A nanobody against replication factor A protein 3

The target was replication factor A protein 3 from Sistotremastrum, a subunit of the complex that coats single-stranded DNA.

Target sequence, possibly a single domain of the protein: MATTATPVFPTDTRVTGDMLADFVGERVRIVGKVSQIDTQTASLRLGDNELVDLKLSEGVVITDSIIEVVGILEARRVLRVDRLLNMGEDEGVIEISDKTTRLMHKPQFANMFGSMYGDHPARYARAVRAETDEARSQS

Starting nanobody, a VHH of 116 residues: EVQLVESGGGLVQAGGSLRLSCAASGSISSIYTMGWYRQAPGKQRVVVASITSNGVTQYSNSVKGRFTISRDNAKNTVYLQMNSLKPEDTAVYYCWLLGGDAKKYWGQGTQVTVSS

Predicted complex (target, then binder):
Amino acid sequence: MATTATPVFPTDTRVTGDMLADFVGERVRIVGKVSQIDTQTASLRLGDNELVDLKLSEGVVITDSIIEVVGILEARRVLRVDRLLNMGEDEGVIEISDKTTRLMHKPQFANMFGSMYGDHPARYARAVRAETDEARSQS
Amino acid sequence: EVQLVESGGGLVQAGGSLRLSCAASGSISSIYTMGWYRQAPGKQRVVVASITSNGVTQYSNSVKGRFTISRDNAKNTVYLQMNSLKPEDTAVYYCWLLGGDAKKYWGQGTQVTVSS
């Protein structure tokens, strides 16, 4: 019997802008608004207003203001894109995506969503610390 | 400051062909993607086809194999060759472009009517 799962190779991890520094070298998935485009590059503004430079592959076509991109994060602000989904013009999609992403990274869900959410102790420990620091600053 | 002018629409019998043209003019430093969408009476606009400045194309499933998009970058012009036309292709066809500044511009549209 062939395997029932398509080989997921490589996997990707949803991240928000404030998580990027922890995921350099990893395959990530981000959602944002396009602000500059040419045939080889684009600028993407994330929900926290951080800009990411996209290196576009030749098969990628941008038609919409809001996009989801997947690729290798080569530096904190540089992503080499291998997949792109055009997601329309509604910036509200970014807010929904960011909220979903933050939920997926919470420690109580770390074992539910894949290896990069729960299998890297340094990233998991930093996610827990960030939530603790935020709670203490609000009290 | 950017204007899109469509031409080439009209009335044609089913099975026939039309070629739409759309020329962009005005103060735009670069054009990344040009394309067409259409709106049938009482329906929402739908994407028909798009093409990037380096020739990468996309088509909706309803027109793939029958329509061909092309562009002339020197003239800032996009074309839509529509073959094997069907009555369900009847719509107003709108040209659009996406500039390097990520701004989108739309034309006023040209009517295509396909009679049975």

The site on the target comprised a strand from V34 to I37, the adjoining loop residues D38 and T39, a loop from G59 to S65, and E89. Numbering runs sequentially along each chain and follows no antibody scheme. All structures, and all gains, losses and ties described here, were estimated by computation rather than measured. Each variant was built on and compared with the reference, meaning the best design up to that point, and every edit was in the nanobody.

Variant 1 combined Y32S, L98I and K104H. Y32, in CDR1, lay against target I37, D38, T39 and I62. In CDR3, L98 touched target I37, I62 and T63, while K104 formed a hydrogen bond to the target's T63 backbone and a salt bridge with its E89. The predicted effect was strongly negative, and the model could not place the nanobody reliably. Losing an aromatic ring and a long cationic side chain together may have removed too much of the interface.

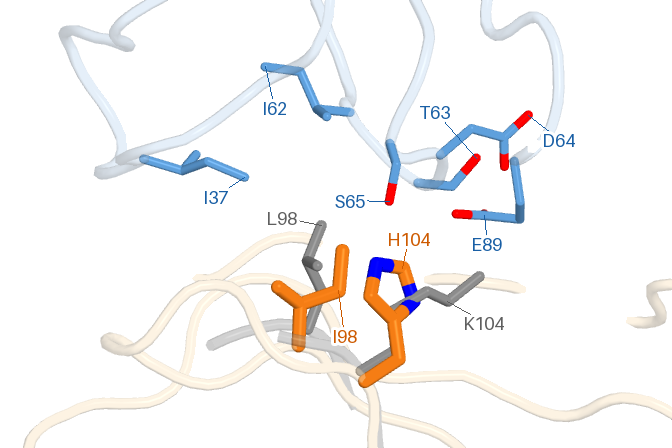
K104H and L98I overlaid on the earlier pose near target I37, I62, T63 and E89, with old side chains gray, new ones orange and target residues blue. The close-ups each come from a single predicted structure, whose polar contacts are dashed; a bond that most other predictions lack is treated as absent in the text.

Variant 2 carried T33K, S53V and A102S. T33 in CDR1 was hydrogen-bonded to the backbone of target I62, S53 in CDR2 grazed target T39, and A102 in CDR3 rested on target V34, S35 and I37. By the model, this variant was much less likely to bind, and its position on the target was uncertain. Lysine may have been too long for position 33, or serine too polar for the largely hydrophobic contact at 102.

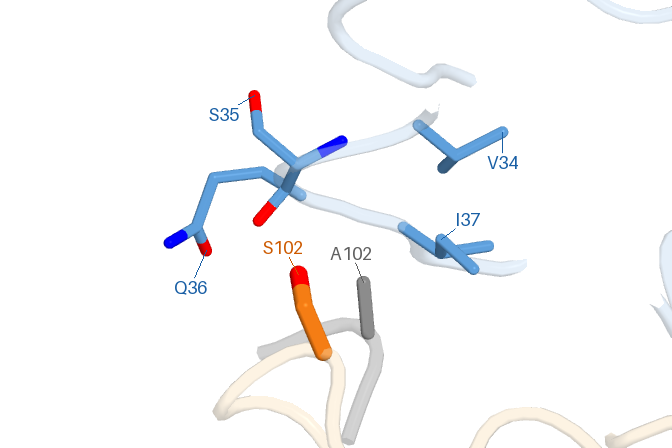
A102S superimposed on the earlier pose beside target V34 to I37.

Variant 3 introduced S50K, G99L and K104R. S50 in CDR2 lightly touched target V61 and T63, G99 in CDR3 skimmed target I37, and K104 linked target T63 and E89. A large negative effect was predicted, with no dependable pose. Arginine preserved the charge at 104, so the cause may have been its different shape, or the long side chains added at 50 and 99.

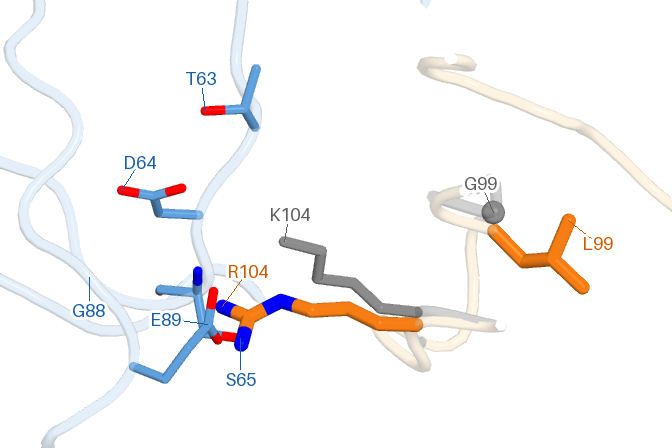
K104R and G99L placed on the earlier pose, with target T63, D64, S65 and E89.

Variant 4 brought together N54Y, G99I and D101R. N54 in CDR2 sat against target T39, whereas G99 only brushed target I37 and D101 the target's S35 and Q36. The model rated binding far less likely and settled on no clear arrangement. Every edit added bulk, so crowding was a plausible explanation.

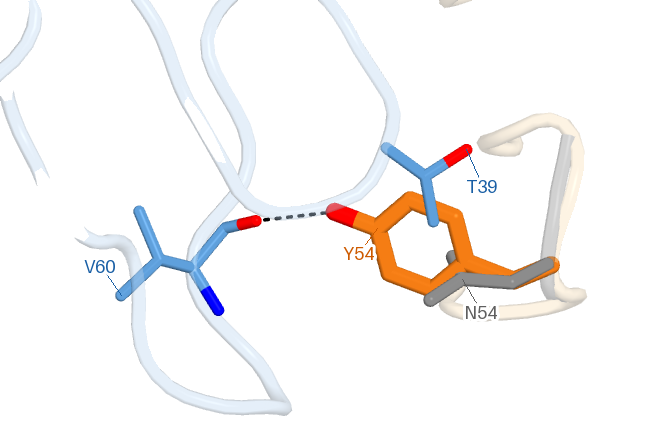
N54Y next to target T39 and V60.

Variant 5 contained S53Y, V56Y and D101T. V56 in CDR2 contacted target G59 and V61, while S53 and D101 had only marginal contacts, with target T39 and with target S35 and Q36 respectively. The predicted effect was essentially neutral, and the reference was retained. Y53 pressed against target T39, but the nanobody's Y32 lost that contact. Y56 met target E58 and G59 but left V61, and T101 stayed peripheral. Contacts seemed to have been exchanged rather than added.

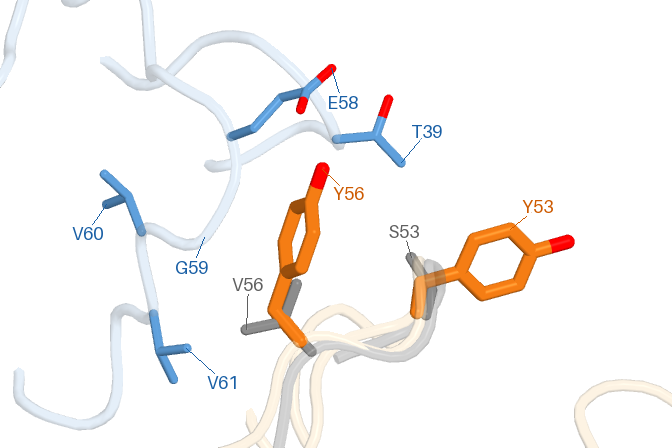
V56Y and S53Y with target T39, E58, G59 and V61.

Variant 6 joined Y32L, S50D and V56A. Y32 spanned target I37 to T39 and I62, S50 grazed target V61 and T63, and V56 leaned on target G59 and V61. The prediction was sharply negative, and no trustworthy complex emerged. Two contacting side chains had shrunk and a charge had been placed near a hydrophobic target residue, any of which could have mattered.

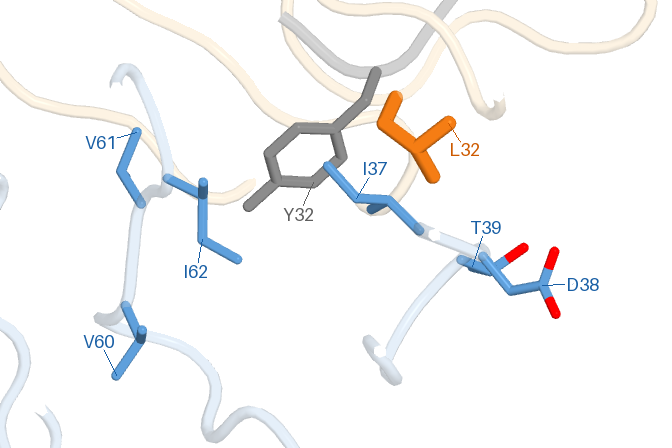
Y32L among target I37, D38, T39 and I62.

Variant 7 comprised Y32W, G99S and A102L. Y32 and G99 both reached target I37, the glycine only faintly, and A102 lay on the target strand at V34, S35 and I37. Modelled binding became much less likely, with the pose unresolved. All three residues had grown around target I37, which may have left too little room for the strand.

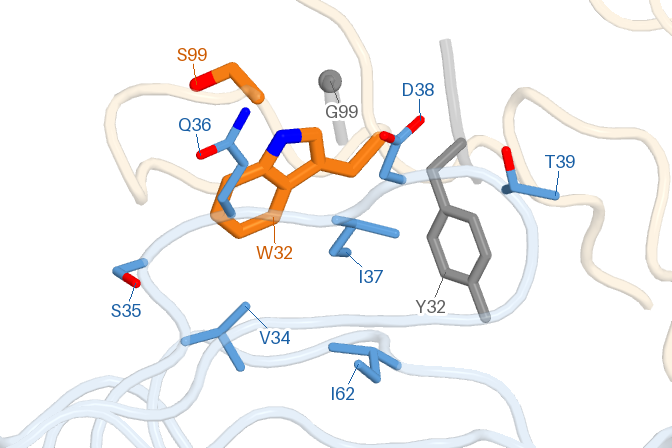
Y32W and G99S near target V34 to T39 and I62.

Variant 8 made the edits S50I, G99A and G100S. S50 had skimmed target V61 and T63, G99 had skimmed target I37, and G100 had formed a backbone-to-backbone hydrogen bond with that same I37. The predicted effect was positive, and this variant became the reference. I50 now rested on target V61, A99 remained a light contact, and S100 kept the backbone bond, although the nanobody's T33 lost its bond to target I62. Isoleucine offered a hydrophobic partner for the valine, and replacing two glycines may have stiffened CDR3, but the contributions could not be separated.

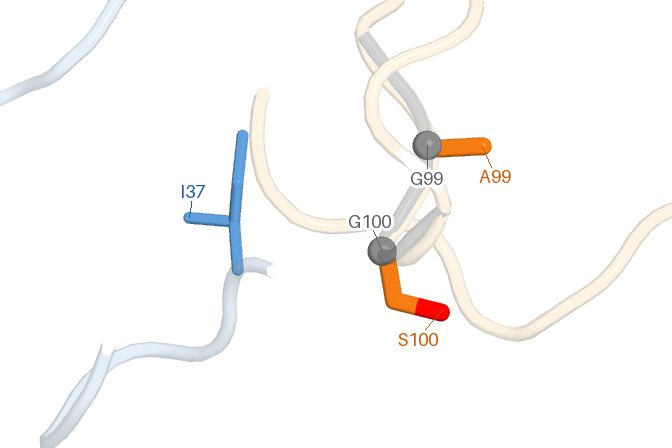
G100S and G99A alongside target I37.

Variant 9 added T33V and L98F. T33 by then only grazed target V61 and I62, while L98 lay against target I37, I62 and T63. The model judged this variant more likely to bind, and it replaced the reference. F98 kept the leucine's contacts and extended to target D64, and the nanobody's K104 gained close contact with target E89. V33 remained marginal. The phenyl ring probably covered the hydrophobic patch more fully, and valine may have suited a position whose hydrogen bond was already gone.

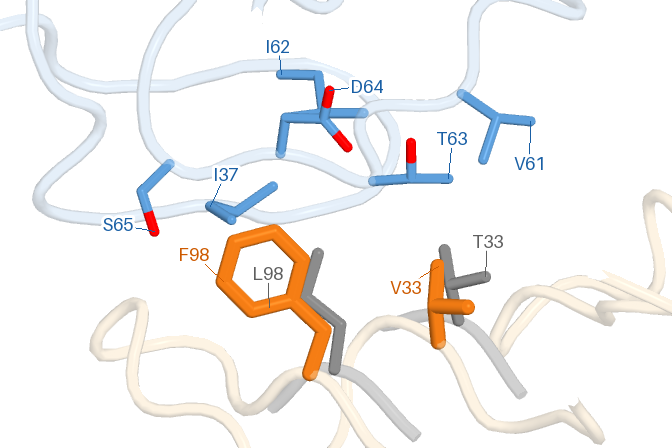
L98F and T33V with target I37 and V61 to S65.

Variant 10 paired Y32D with F98Y. In the new reference, Y32 held its usual contacts and also a hydrogen bond to the backbone of target I62, while F98 covered target I37 and I62 to D64. The computed effect was strongly negative, and the placement was unreliable. Aspartate put a negative charge near target D38 and tyrosine brought a hydroxyl to a greasy patch, so either could have been responsible.

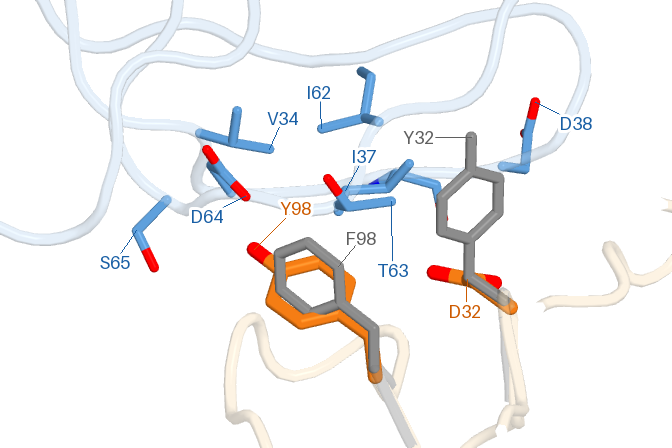
F98Y and Y32D overlaid on the earlier pose near target I37, D38, I62 and T63.

Variant 11 combined F98W and A99P, changing the ring over target I37 and I62 to D64 and the alanine that brushed target I37. Binding was far less likely, by the model. W98 spread further, to target V34 and S65, but the nanobody's W96 lost its contact with target T63. P99 still touched the target only lightly. The larger ring may have displaced its neighbor, or proline may have distorted CDR3.

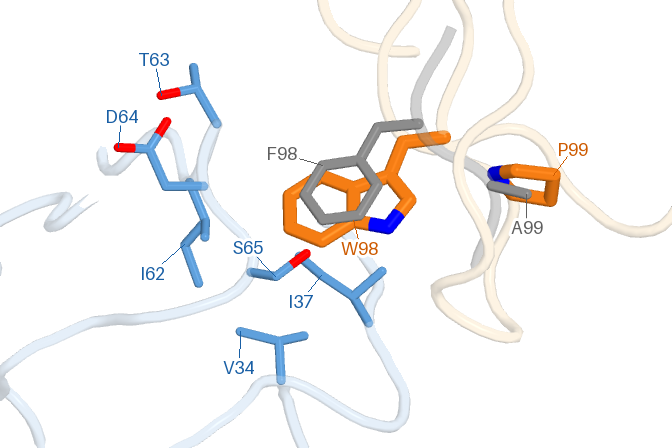
F98W and A99P beside target V34, I37 and I62 to S65.

Variant 12 carried Y32F and D101S. Y32 supplied both ring contacts and the hydrogen bond to target I62, whereas D101 lay at the fringe near target S35 and Q36. The model predicted a large negative effect. F32 preserved the ring contacts without the hydrogen bond, and S101 stayed at the fringe. Because threonine at 101 had been tolerated in variant 5, the missing tyrosine hydroxyl was the likelier cause.

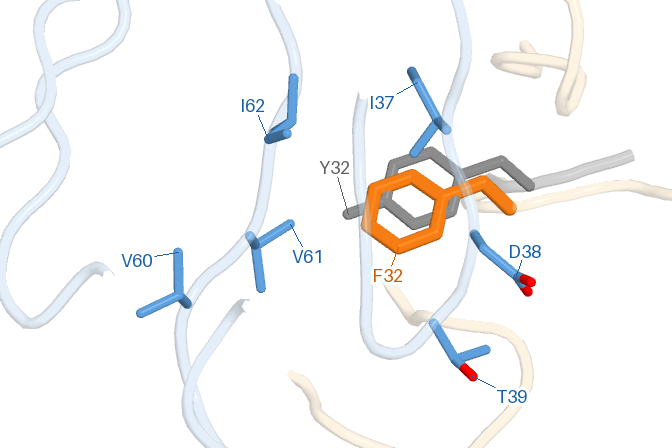
Y32F facing target I37 to T39 and V60 to I62.

Variant 13 coupled Y32F with S100R, altering the residues hydrogen-bonded to the backbones of target I62 and I37 respectively. The predicted effect was again heavily negative. R100 kept its backbone bond, leaned on target I37 and formed a salt bridge with target D38, but F32 lost both its bond and its contact with target I62. The new ion pair apparently could not make up for that loss.

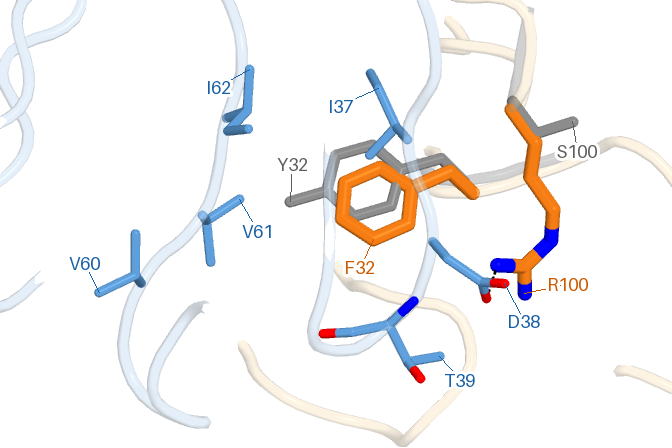
Y32F and S100R with target I37, D38, T39 and I62.

Variant 14 introduced Y32H, V33I and W96R. Y32 bridged target I37 to T39 and I62, V33 grazed target V61 and I62, and W96 in CDR3 lay against target T63. This combination was computed to be much less likely to bind. H32 kept the hydrogen bond to target I62 but lay closely only against I37, and I33 reached target T63. R96 bonded to the target's T63 backbone and paired with E89, while the nanobody's K104 moved its hydrogen bond from target T63 to S65. The arginine seemed to duplicate the lysine's role while aromatic contact was lost at both 32 and 96.

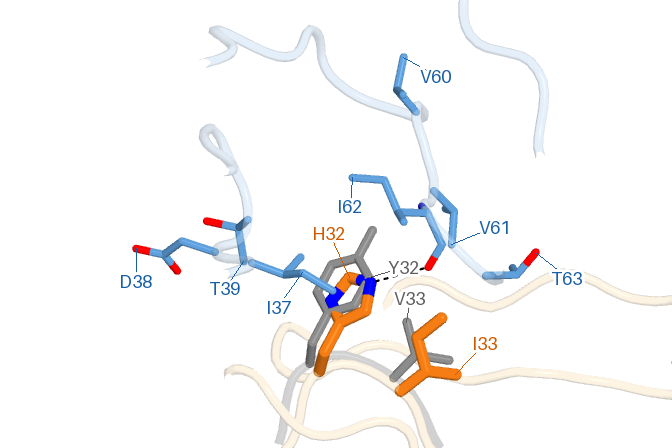
Y32H and V33I near target I37, T39 and V61 to T63.

Variant 15 consisted of T52S and K104L. T52 in CDR2 touched target V61, and K104 engaged target T63, D64 and E89. The outcome was a steep fall in the predicted likelihood of binding, with no well-defined pose. Leucine could supply neither a salt bridge nor a side-chain hydrogen bond, which probably mattered, though serine also removed a methyl group near target V61.

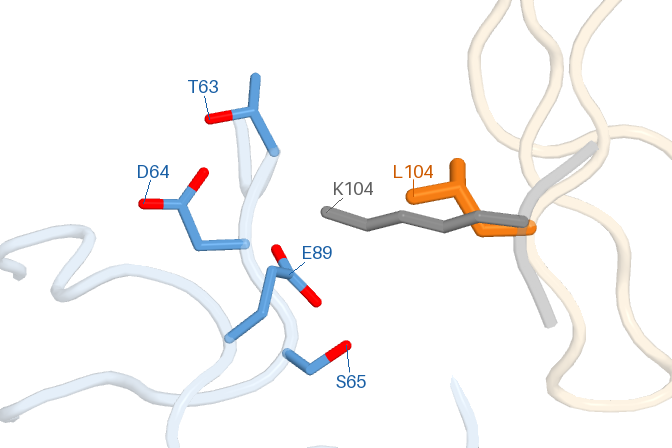
K104L superimposed on the earlier pose by target T63 to S65 and E89.

Variant 16 made the edits F98N and A102N. F98 covered target I37 and I62 to D64, and A102 rested on target V34 and S35. The predicted effect was negative and large. N98 merely brushed target I37, I62 and T63, and N102 retained only target V34. Polar amides were probably poor replacements on this largely hydrophobic surface.

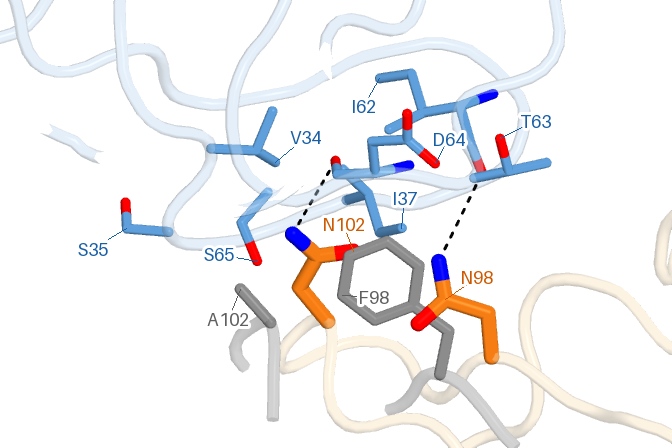
A102N and F98N with target V34, S35, I37 and I62 to S65.

The best design overall was variant 9, which carried T33V, S50I, L98F, G99A and G100S. By the model it was far more likely to bind than the starting nanobody, although its predicted interface was only moderately confident.

Final sequence: EVQLVESGGGLVQAGGSLRLSCAASGSISSIYVMGWYRQAPGKQRVVVAIITSNGVTQYSNSVKGRFTISRDNAKNTVYLQMNSLKPEDTAVYYCWLFASDAKKYWGQGTQVTVSS

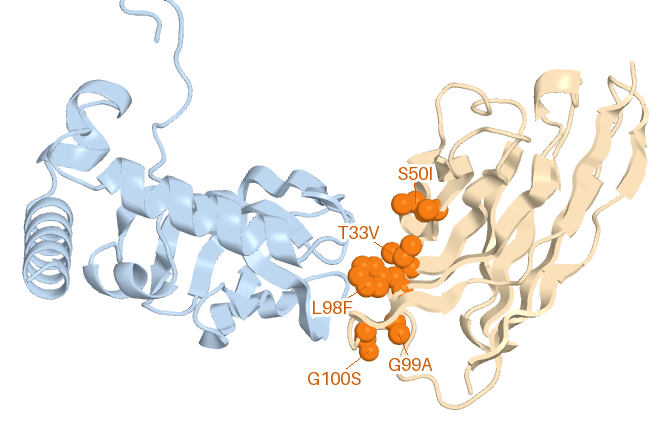
The final complex, with the target pale blue, the nanobody pale orange and side chains that differ from the start as orange spheres.

The predictions favored a hydrophobic center held by a few polar anchors. Target I37, I62 and T63 were best covered by phenylalanine at nanobody position 98, with W96 beside it on T63. Target V61 was met by I50, T52 and Q58, and target T39 by N54. Position 32 favored tyrosine, apparently for both its ring and its hydrogen bond to the target's I62 backbone. Position 104 favored lysine, reaching the target's T63 backbone and E89. Along the target strand, the preferred CDR3 had small residues: alanine at 99 and 102, and serine at 100 with its backbone bonded to target I37.

Positions 53, 56 and 101 tolerated some change without predicted gain. The predictions argued against replacing Y32 or K104, charges at 33 or 50, polar or oversized residues at 98, and bulk at 99 or 102. Since edits were always made in groups, these preferences remain inferences from the pattern across variants.